# Minibinder substitutions against riboflavin kinase

The target is riboflavin kinase from a Clostridiales bacterium.

Target sequence: MEVHRRNEAFVPLPFTVAGTVIRGKQLGSRLGFPTANIRYDMQRGSWPKDGVYAGLACLGEQLYLCVLNQGKHPTSPEGQPTVEAHLLDYAGGELYGRQITLEYLHYLRPETAFASLDELKNQLAQDLQNARRWAQHSGIAPGKA

Starting binder: APLRIRNPEIAARLIIHFIKDNRKQGQGSDDDQVKALARLLKRYMDPSEVERVLRILEKALKGDSELAKIIRRLRRLFERLSR

Predicted structure:
Amino acid sequence: MEVHRRNEAFVPLPFTVAGTVIRGKQLGSRLGFPTANIRYDMQRGSWPKDGVYAGLACLGEQLYLCVLNQGKHPTSPEGQPTVEAHLLDYAGGELYGRQITLEYLHYLRPETAFASLDELKNQLAQDLQNARRWAQHSGIAPGKA
Amino acid sequence: APLRIRNPEIAARLIIHFIKDNRKQGQGSDDDQVKALARLLKRYMDPSEVERVLRILEKALKGDSELAKIIRRLRRLFERLSR
């Protein structure tokens, strides 16, 4: 029996998903990047290709720029597939258990495996900077203080 | 400081998802939903940008009388709140 490549074109952007934040490994949060995890199942729906994206996170009536990582997460491949959203400028409380809506807006890069926590931290900081830069060009900017 | 969204297409898409999510859960009155949407628009957009968002929503929802009703009420509320 041959393994057929699924005839599933990846969903184009923009793409929206909502869910309840589950507890993940908390690695991003411990590195200073507030993180929301939601479960995803490629077999149960149509999704964008795996990778890292710039997007928006909606928590109640609050909006945050975010970096979204969708996939198996090569640094921890044994983990459950999730979408990890790293929220820029979030200073609120615990994200676990919150209802969140995520909007994927711009593809940044494929997933990457890291040999160290320092490499992971540096890449995530760069992703957030790239997301902020993209957002400025796309009409999404920090408001006036 | 909260984000400022100057891209009305992005803002309109978020509003449509907000409306549909609330209707799917059957929570809140239409009045509560309209007030929440007005607060979101006021917090994240200039009043002049809101008109463009509302036009996009009105066009996108033309065939849905219930959603169109929500958008008309949102427009009226926002017009009363304009400076």

All structures and binding effects described here come from computation rather than experiment.

## Design 1: A1L

A1 opens the binder's N-terminal loop and rests against target G143. Replacing it with leucine is predicted to be neutral. The longer side chain also reaches target K144 and A145, but contact with this probably flexible chain end seems to be worth little. The starting binder remains the current lead.

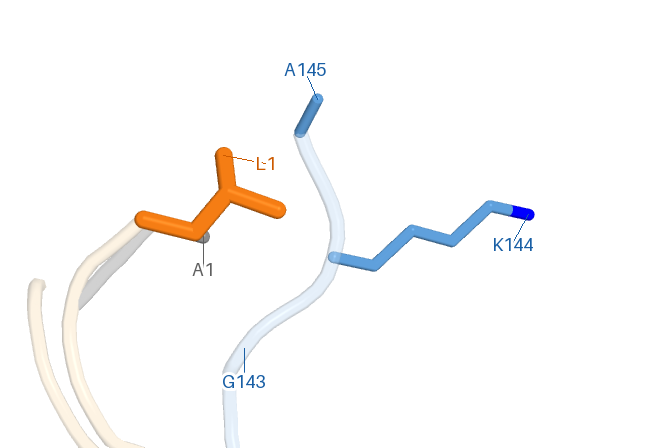
A1L near target G143, K144 and A145, with the old side chain in gray, the new one in orange and target residues in blue. Each close-up shows one of several predicted models, with close polar atoms joined by dashes; the text follows the consensus of the predictions, so the two can differ.

## Design 2: R6K

Binder R6, in the same loop, touches target G139 and forms a backbone-to-backbone hydrogen bond with it. The lysine version ranks about level with the current lead and is not adopted. Both interactions survive, although binder L14 loses contact with target E103. Lysine is also long and positively charged, which may explain the tolerance.

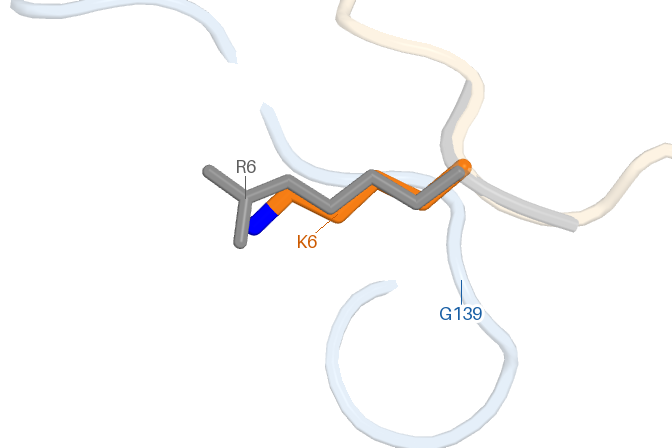
R6K beside target G139.

## Design 3: H17V

In binder helix 1, H17 lies against the target strand residue T16 and hydrogen-bonds to it. Valine here is expected to leave affinity essentially unchanged, so H17 stays. V17 still touches T16 but cannot make the hydrogen bond, and the salt bridge from binder R13 to target E103 also disappears. These losses may be minor, or offset by a new contact between binder A36 and target E61.

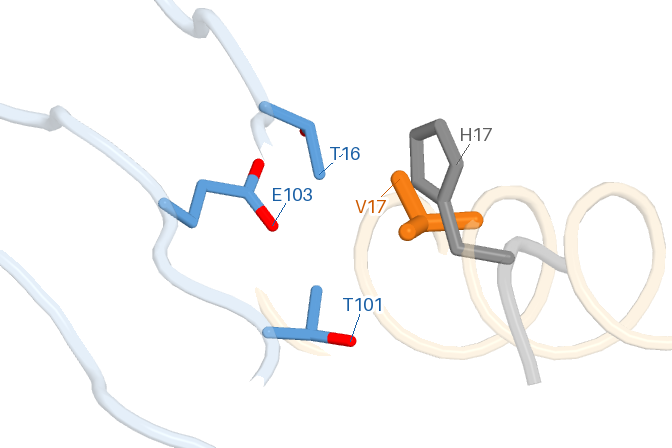
H17V with target T16, T101 and E103.

## Design 4: R6Y and Y44K

R6Y alters the binder residue paired with target G139. Y44K replaces a helix 2 tyrosine that covers target Q62 and L63 and hydrogen-bonds to the backbone of E61 and L63. The pair is computed to be strongly unfavorable and is discarded. No reliable binding arrangement emerges. Losing the charge at position 6 or the ring at position 44 could be responsible, but this design cannot separate them.

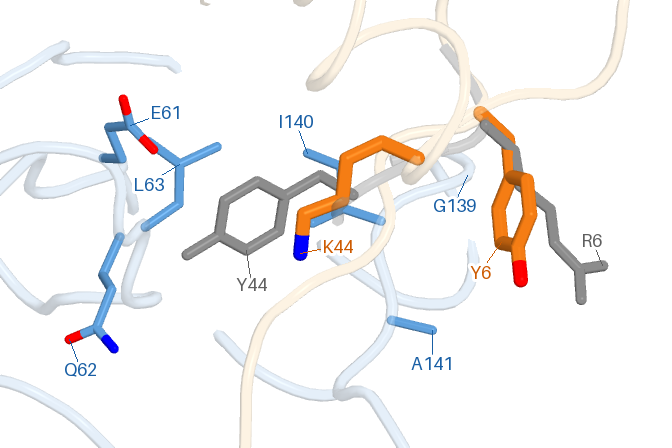
Y44K and R6Y with target E61, Q62, L63 and G139 to A141.

## Design 5: Q25R and Y44H

Binder Q25, in helix 1, has no persistent target contact, while Y44 sits over target Q62 and L63. Together, Q25R and Y44H are expected to enhance affinity, and both enter the current lead.

H44 keeps those contacts and the hydrogen bond to the L63 backbone, giving up the one to E61. R25 finds no lasting partner in this model. Binder I5 now meets target L63 and I140, and binder L40 also reaches L63. The smaller ring may let hydrophobic side chains settle closer, though neither substitution can be credited alone.

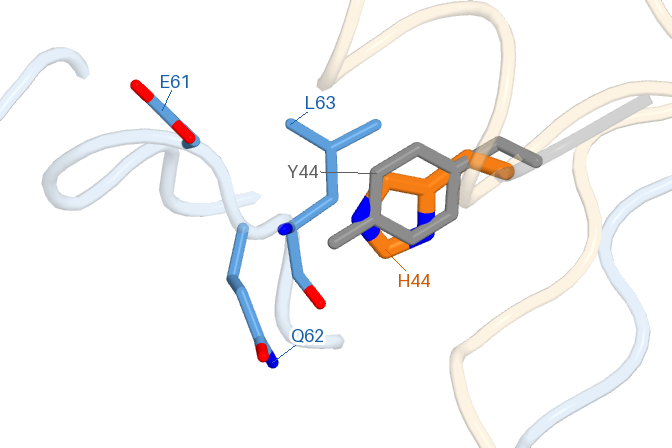
Y44H next to target E61, Q62 and L63.

## Design 6: R6K

In the updated lead, binder R6 still touches target G139 and pairs with its backbone. The predicted effect of lysine is again neutral, and arginine is retained. K6 reproduces the same interactions, suggesting that arginine's guanidinium group is not specifically needed.

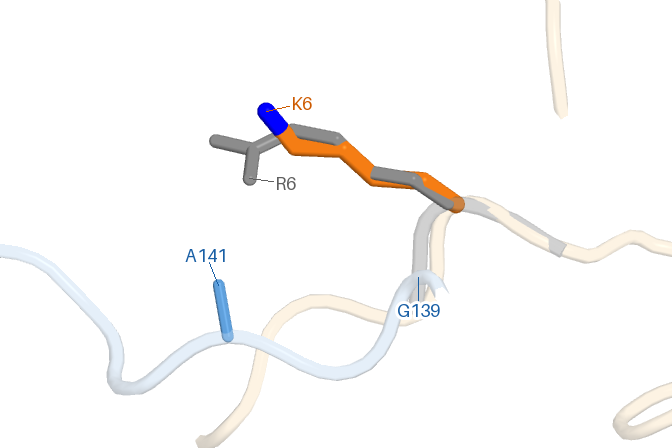
R6K with target G139 and A141.

## Design 7: A1G and R39Q

Binder A1 only grazes target G143 and K144, whereas R39, in helix 2, forms a salt bridge with target E61. Changing them to glycine and glutamine is expected to reduce affinity, and neither is kept. G1 gains a backbone hydrogen bond with target K144, and binder R43 gains a hydrogen bond to target Q62. Q39 still touches E61 but lacks the complementary charge. That is a plausible cost, although glycine could also loosen the terminus.

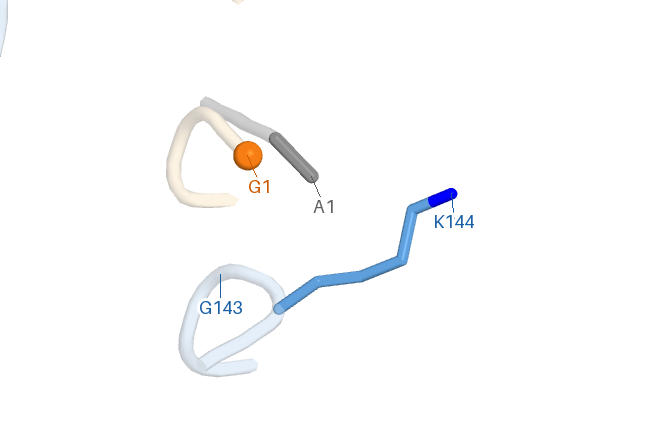
A1G beside target G143 and K144.

## Design 8: L3F

L3, in the binder's opening loop, nestles among target L63, Y64, I140 and P142. With phenylalanine there, the design ranks lower, so leucine stays. The ring adds contact with target L56, but binder I5 loses target I140 and binder L40 loses target E61. The site probably accommodates the bulkier side chain only by disturbing neighboring contacts.

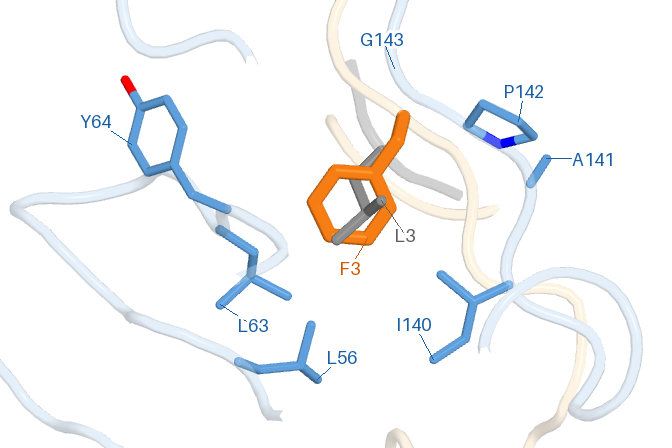
L3F among target L56, L63, Y64, I140 and P142.

## Design 9: A1Y and L3Y

Tyrosine replaces both binder A1, which brushes target G143 and K144, and L3, in the hydrophobic site by target L63 and I140. The combination is predicted to be deleterious and is dropped. Y1 lies along target G143 to A145. Y3 hydrogen-bonds to target D89 and touches Y64, L65, A141 and P142, but leaves L63 and I140. Given the L3F result, a poor aromatic fit at position 3 is the likelier cause, though Y1 may contribute.

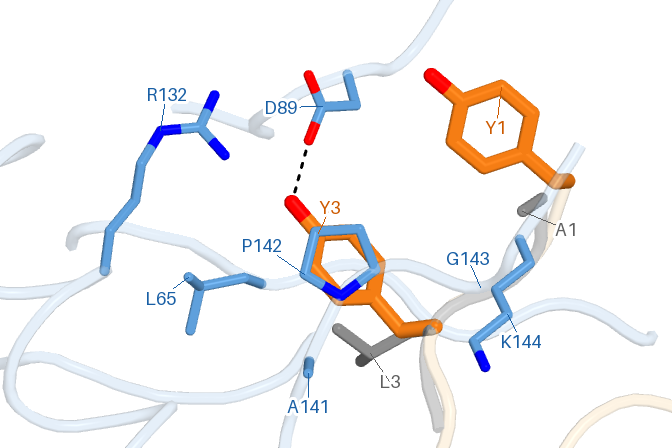
L3Y and A1Y with target L65, D89 and A141 to K144.

## Design 10: I5D

Binder I5 contacts target L63 and I140 from the N-terminal loop. Aspartate is expected to hurt badly, and the current lead stands. The modeling no longer settles on a dependable complex. Placing a carboxylate against these hydrophobic side chains would probably strip away its water without supplying a polar partner.

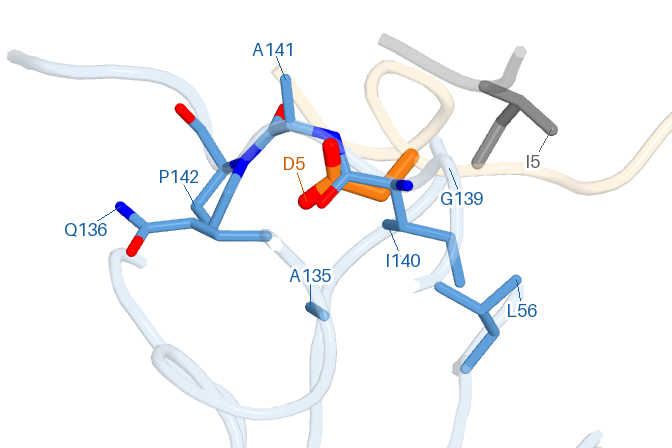
I5D overlaid on the earlier design's pose, near target L56, I140 and P142.

## Design 11: R13Y

From helix 1, binder R13 touches target P14, hydrogen-bonds to its backbone and makes a salt bridge with target E103. Tyrosine is computed to be favorable and becomes part of the current lead.

Y13 stays against P14 and hydrogen-bonds to both the backbone and side chain of target T16. Binder N7 gains hydrogen bonds to the backbone of target S138 and G139, while binder I10 loses target L105. A fairly rigid ring with a hydroxyl seems to suit this strand better than a flexible charge, even without the salt bridge.

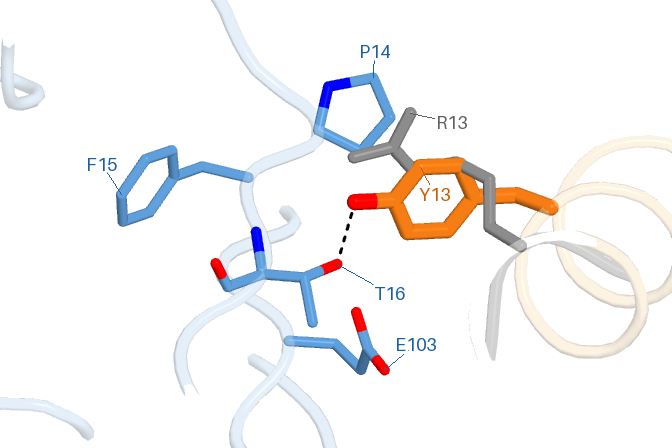
R13Y with target P14, F15, T16 and E103.

## Design 12: R4W

Binder R4, in the opening loop, holds target A141 through a backbone-to-backbone hydrogen bond. The tryptophan design ranks far lower and is set aside. It yields no trustworthy bound structure. Tryptophan could in principle make the same backbone bond, so the contacts do not explain the result. Its bulk, or the loss of charge, may disturb how the loop sits.

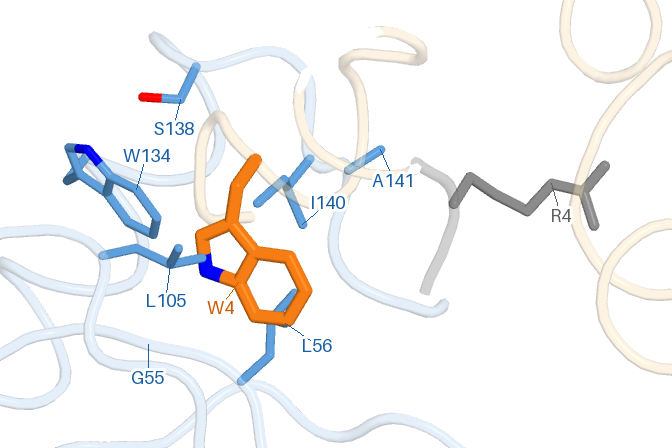
R4W overlaid on the earlier design's pose, near target L56, W134, I140 and A141.

## Design 13: L3Q and R4E

These adjacent substitutions affect binder L3, which contacts target L63, Y64, L65 and I140, and R4, which pairs with the backbone of target A141. The prediction is severely deleterious, and neither goes forward. The binder's placement becomes uncertain. Glutamine brings a polar amide into a hydrophobic site and glutamate reverses a charge, so either or both could be at fault.

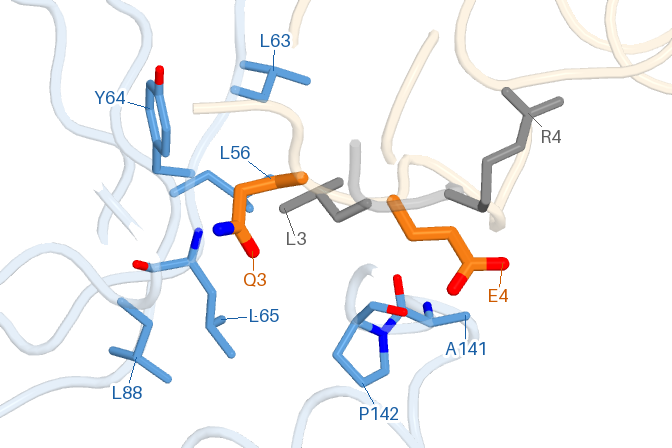
L3Q and R4E overlaid on the earlier design's pose, with target L63, Y64, L65 and A141.

## Design 14: R6M

In the current lead, binder R6 meets the target only through its backbone hydrogen bond with G139. Methionine is expected to reduce affinity sharply, so R6 remains. M6 keeps the bond and also lies against G139, leaving no explanation in the contacts. Because lysine is tolerated and methionine is not, positive charge may matter here, perhaps through longer-range electrostatics or the binder's own structure.

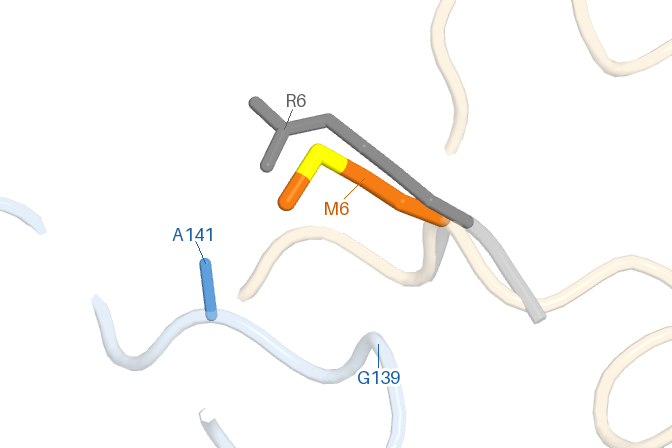
R6M with target G139 and A141.

## Design 15: I10Q

I10, early in binder helix 1, leans on target I140. Glutamine is computed to be highly unfavorable and is not taken up. Q10 makes only glancing contact with target E103, L105, W134, S138 and I140. The N7 hydrogen bonds to target S138 and G139 vanish, as does the Y13 bond to the T16 backbone. Isoleucine likely provides a hydrophobic anchor that keeps these nearby binder residues aligned.

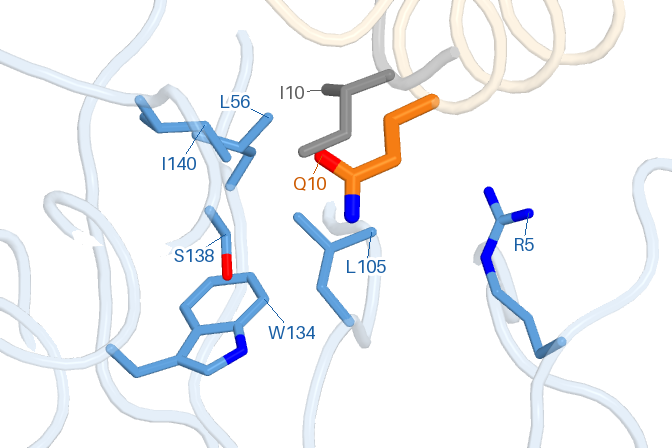
I10Q among target L105, W134, S138 and I140.

## Design 16: D21E

Binder D21, farther along helix 1, scarcely reaches the target strand residues A18 and T101. Lengthening it to glutamate is predicted to be beneficial, and E21 joins the current lead. It rests on target T16 and A18, while binder R43 gains contact with target E61. With the charge unchanged, the benefit probably comes from the reach of the extra methylene group.

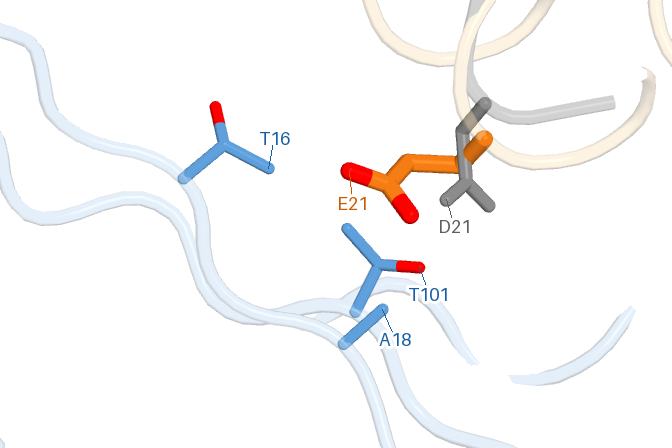
D21E with target T16, A18 and T101.

## Design 17: Y13R

This substitution restores the original arginine in place of binder Y13, which touches target P14 and hydrogen-bonds to T16. It ranks much lower, and tyrosine is kept. R13 regains the salt bridge to target E103 but makes no hydrogen bonds to T16. Binder N7, F18 and E21 also lose their interactions with target S138, C58 and T16, respectively. The reversal supports the idea that tyrosine helps seat the whole helix.

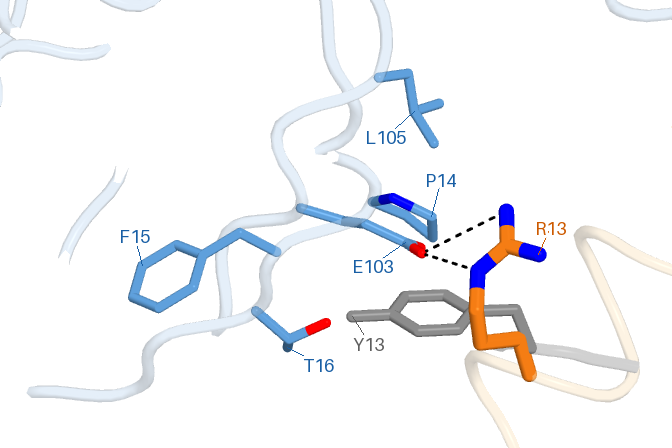
Y13R with target P14, T16, E103 and L105.

## Design 18: R6K

With Y13 and E21 in place, binder R6 continues to pair with the backbone of target G139. Lysine once more is expected to neither help nor hurt, and the current lead is unchanged. K6 keeps the bond and touches G139, while binder E21 loses target A18 and binder R43 no longer rests against E61. Preserving the positive charge again seems sufficient.

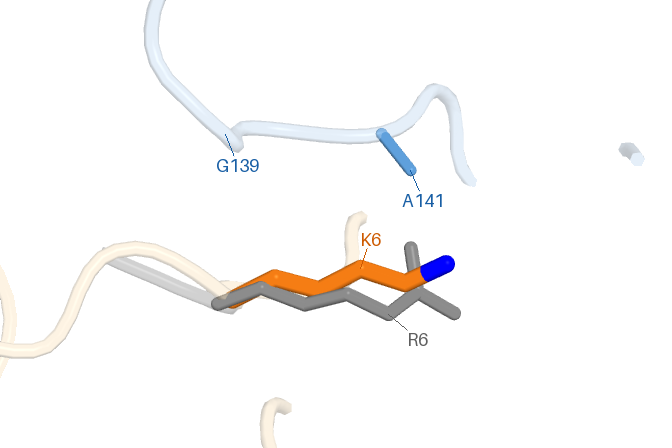
R6K near target G139 and A141.

## Design 19: F18Y

F18, in binder helix 1, sits against the target strand residue C58. Tyrosine is computed to make no appreciable difference, so phenylalanine stays. The ring still meets C58 and the hydroxyl gains no target hydrogen bond, which probably explains the similar ranking.

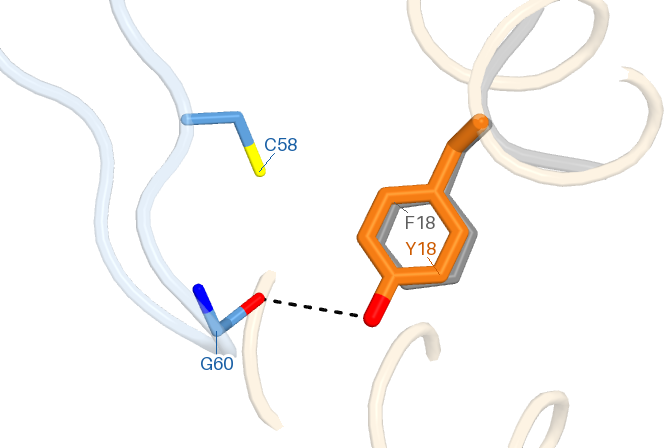
F18Y beside target C58 and G60.

## Resulting binder

The best design overall is design 16, which carries R13Y, D21E, Q25R and Y44H. It ranks far above the starting binder, and its interface is predicted with confidence. In this model, binder R25 hydrogen-bonds to target T101.

Final binder: APLRIRNPEIAAYLIIHFIKENRKRGQGSDDDQVKALARLLKRHMDPSEVERVLRILEKALKGDSELAKIIRRLRRLFERLSR

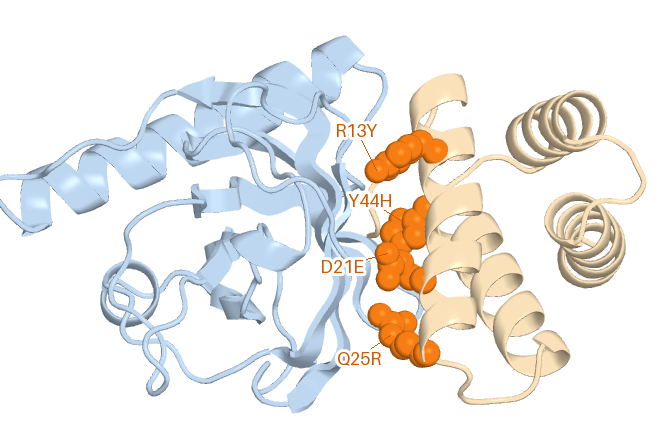
The final complex, with the target in pale blue, the binder in pale orange and side chains that differ from the start as orange spheres.

## What this target favors

The predictions favor aliphatic side chains at binder positions 3, 5 and 10, against the hydrophobic surface around target L63 and I140. Avoid aspartate at 5, glutamine at 10 and aromatic rings at 3. The surrounding loop hydrogen-bonds to the backbone of target S138, G139 and A141, yet its side chains matter too: the models prefer arginine to tryptophan at 4, and arginine or lysine to methionine at 6.

Along helix 1, the predictions favor tyrosine at 13, for target P14 and T16, and the reach of glutamate at 21, for T16 and A18. Position 17 accepts histidine or valine, position 18 phenylalanine or tyrosine, and position 1 alanine or leucine.

In helix 2, the preferred arrangement has arginine at 39 facing target E61 and histidine at 44 over Q62 and L63. That evidence is less direct, since both positions change only in paired substitutions, and H44 shares its credit with R25. Throughout, extra contacts alone do not ensure better predicted binding, especially when they come at the expense of the fit around target L63 and I140.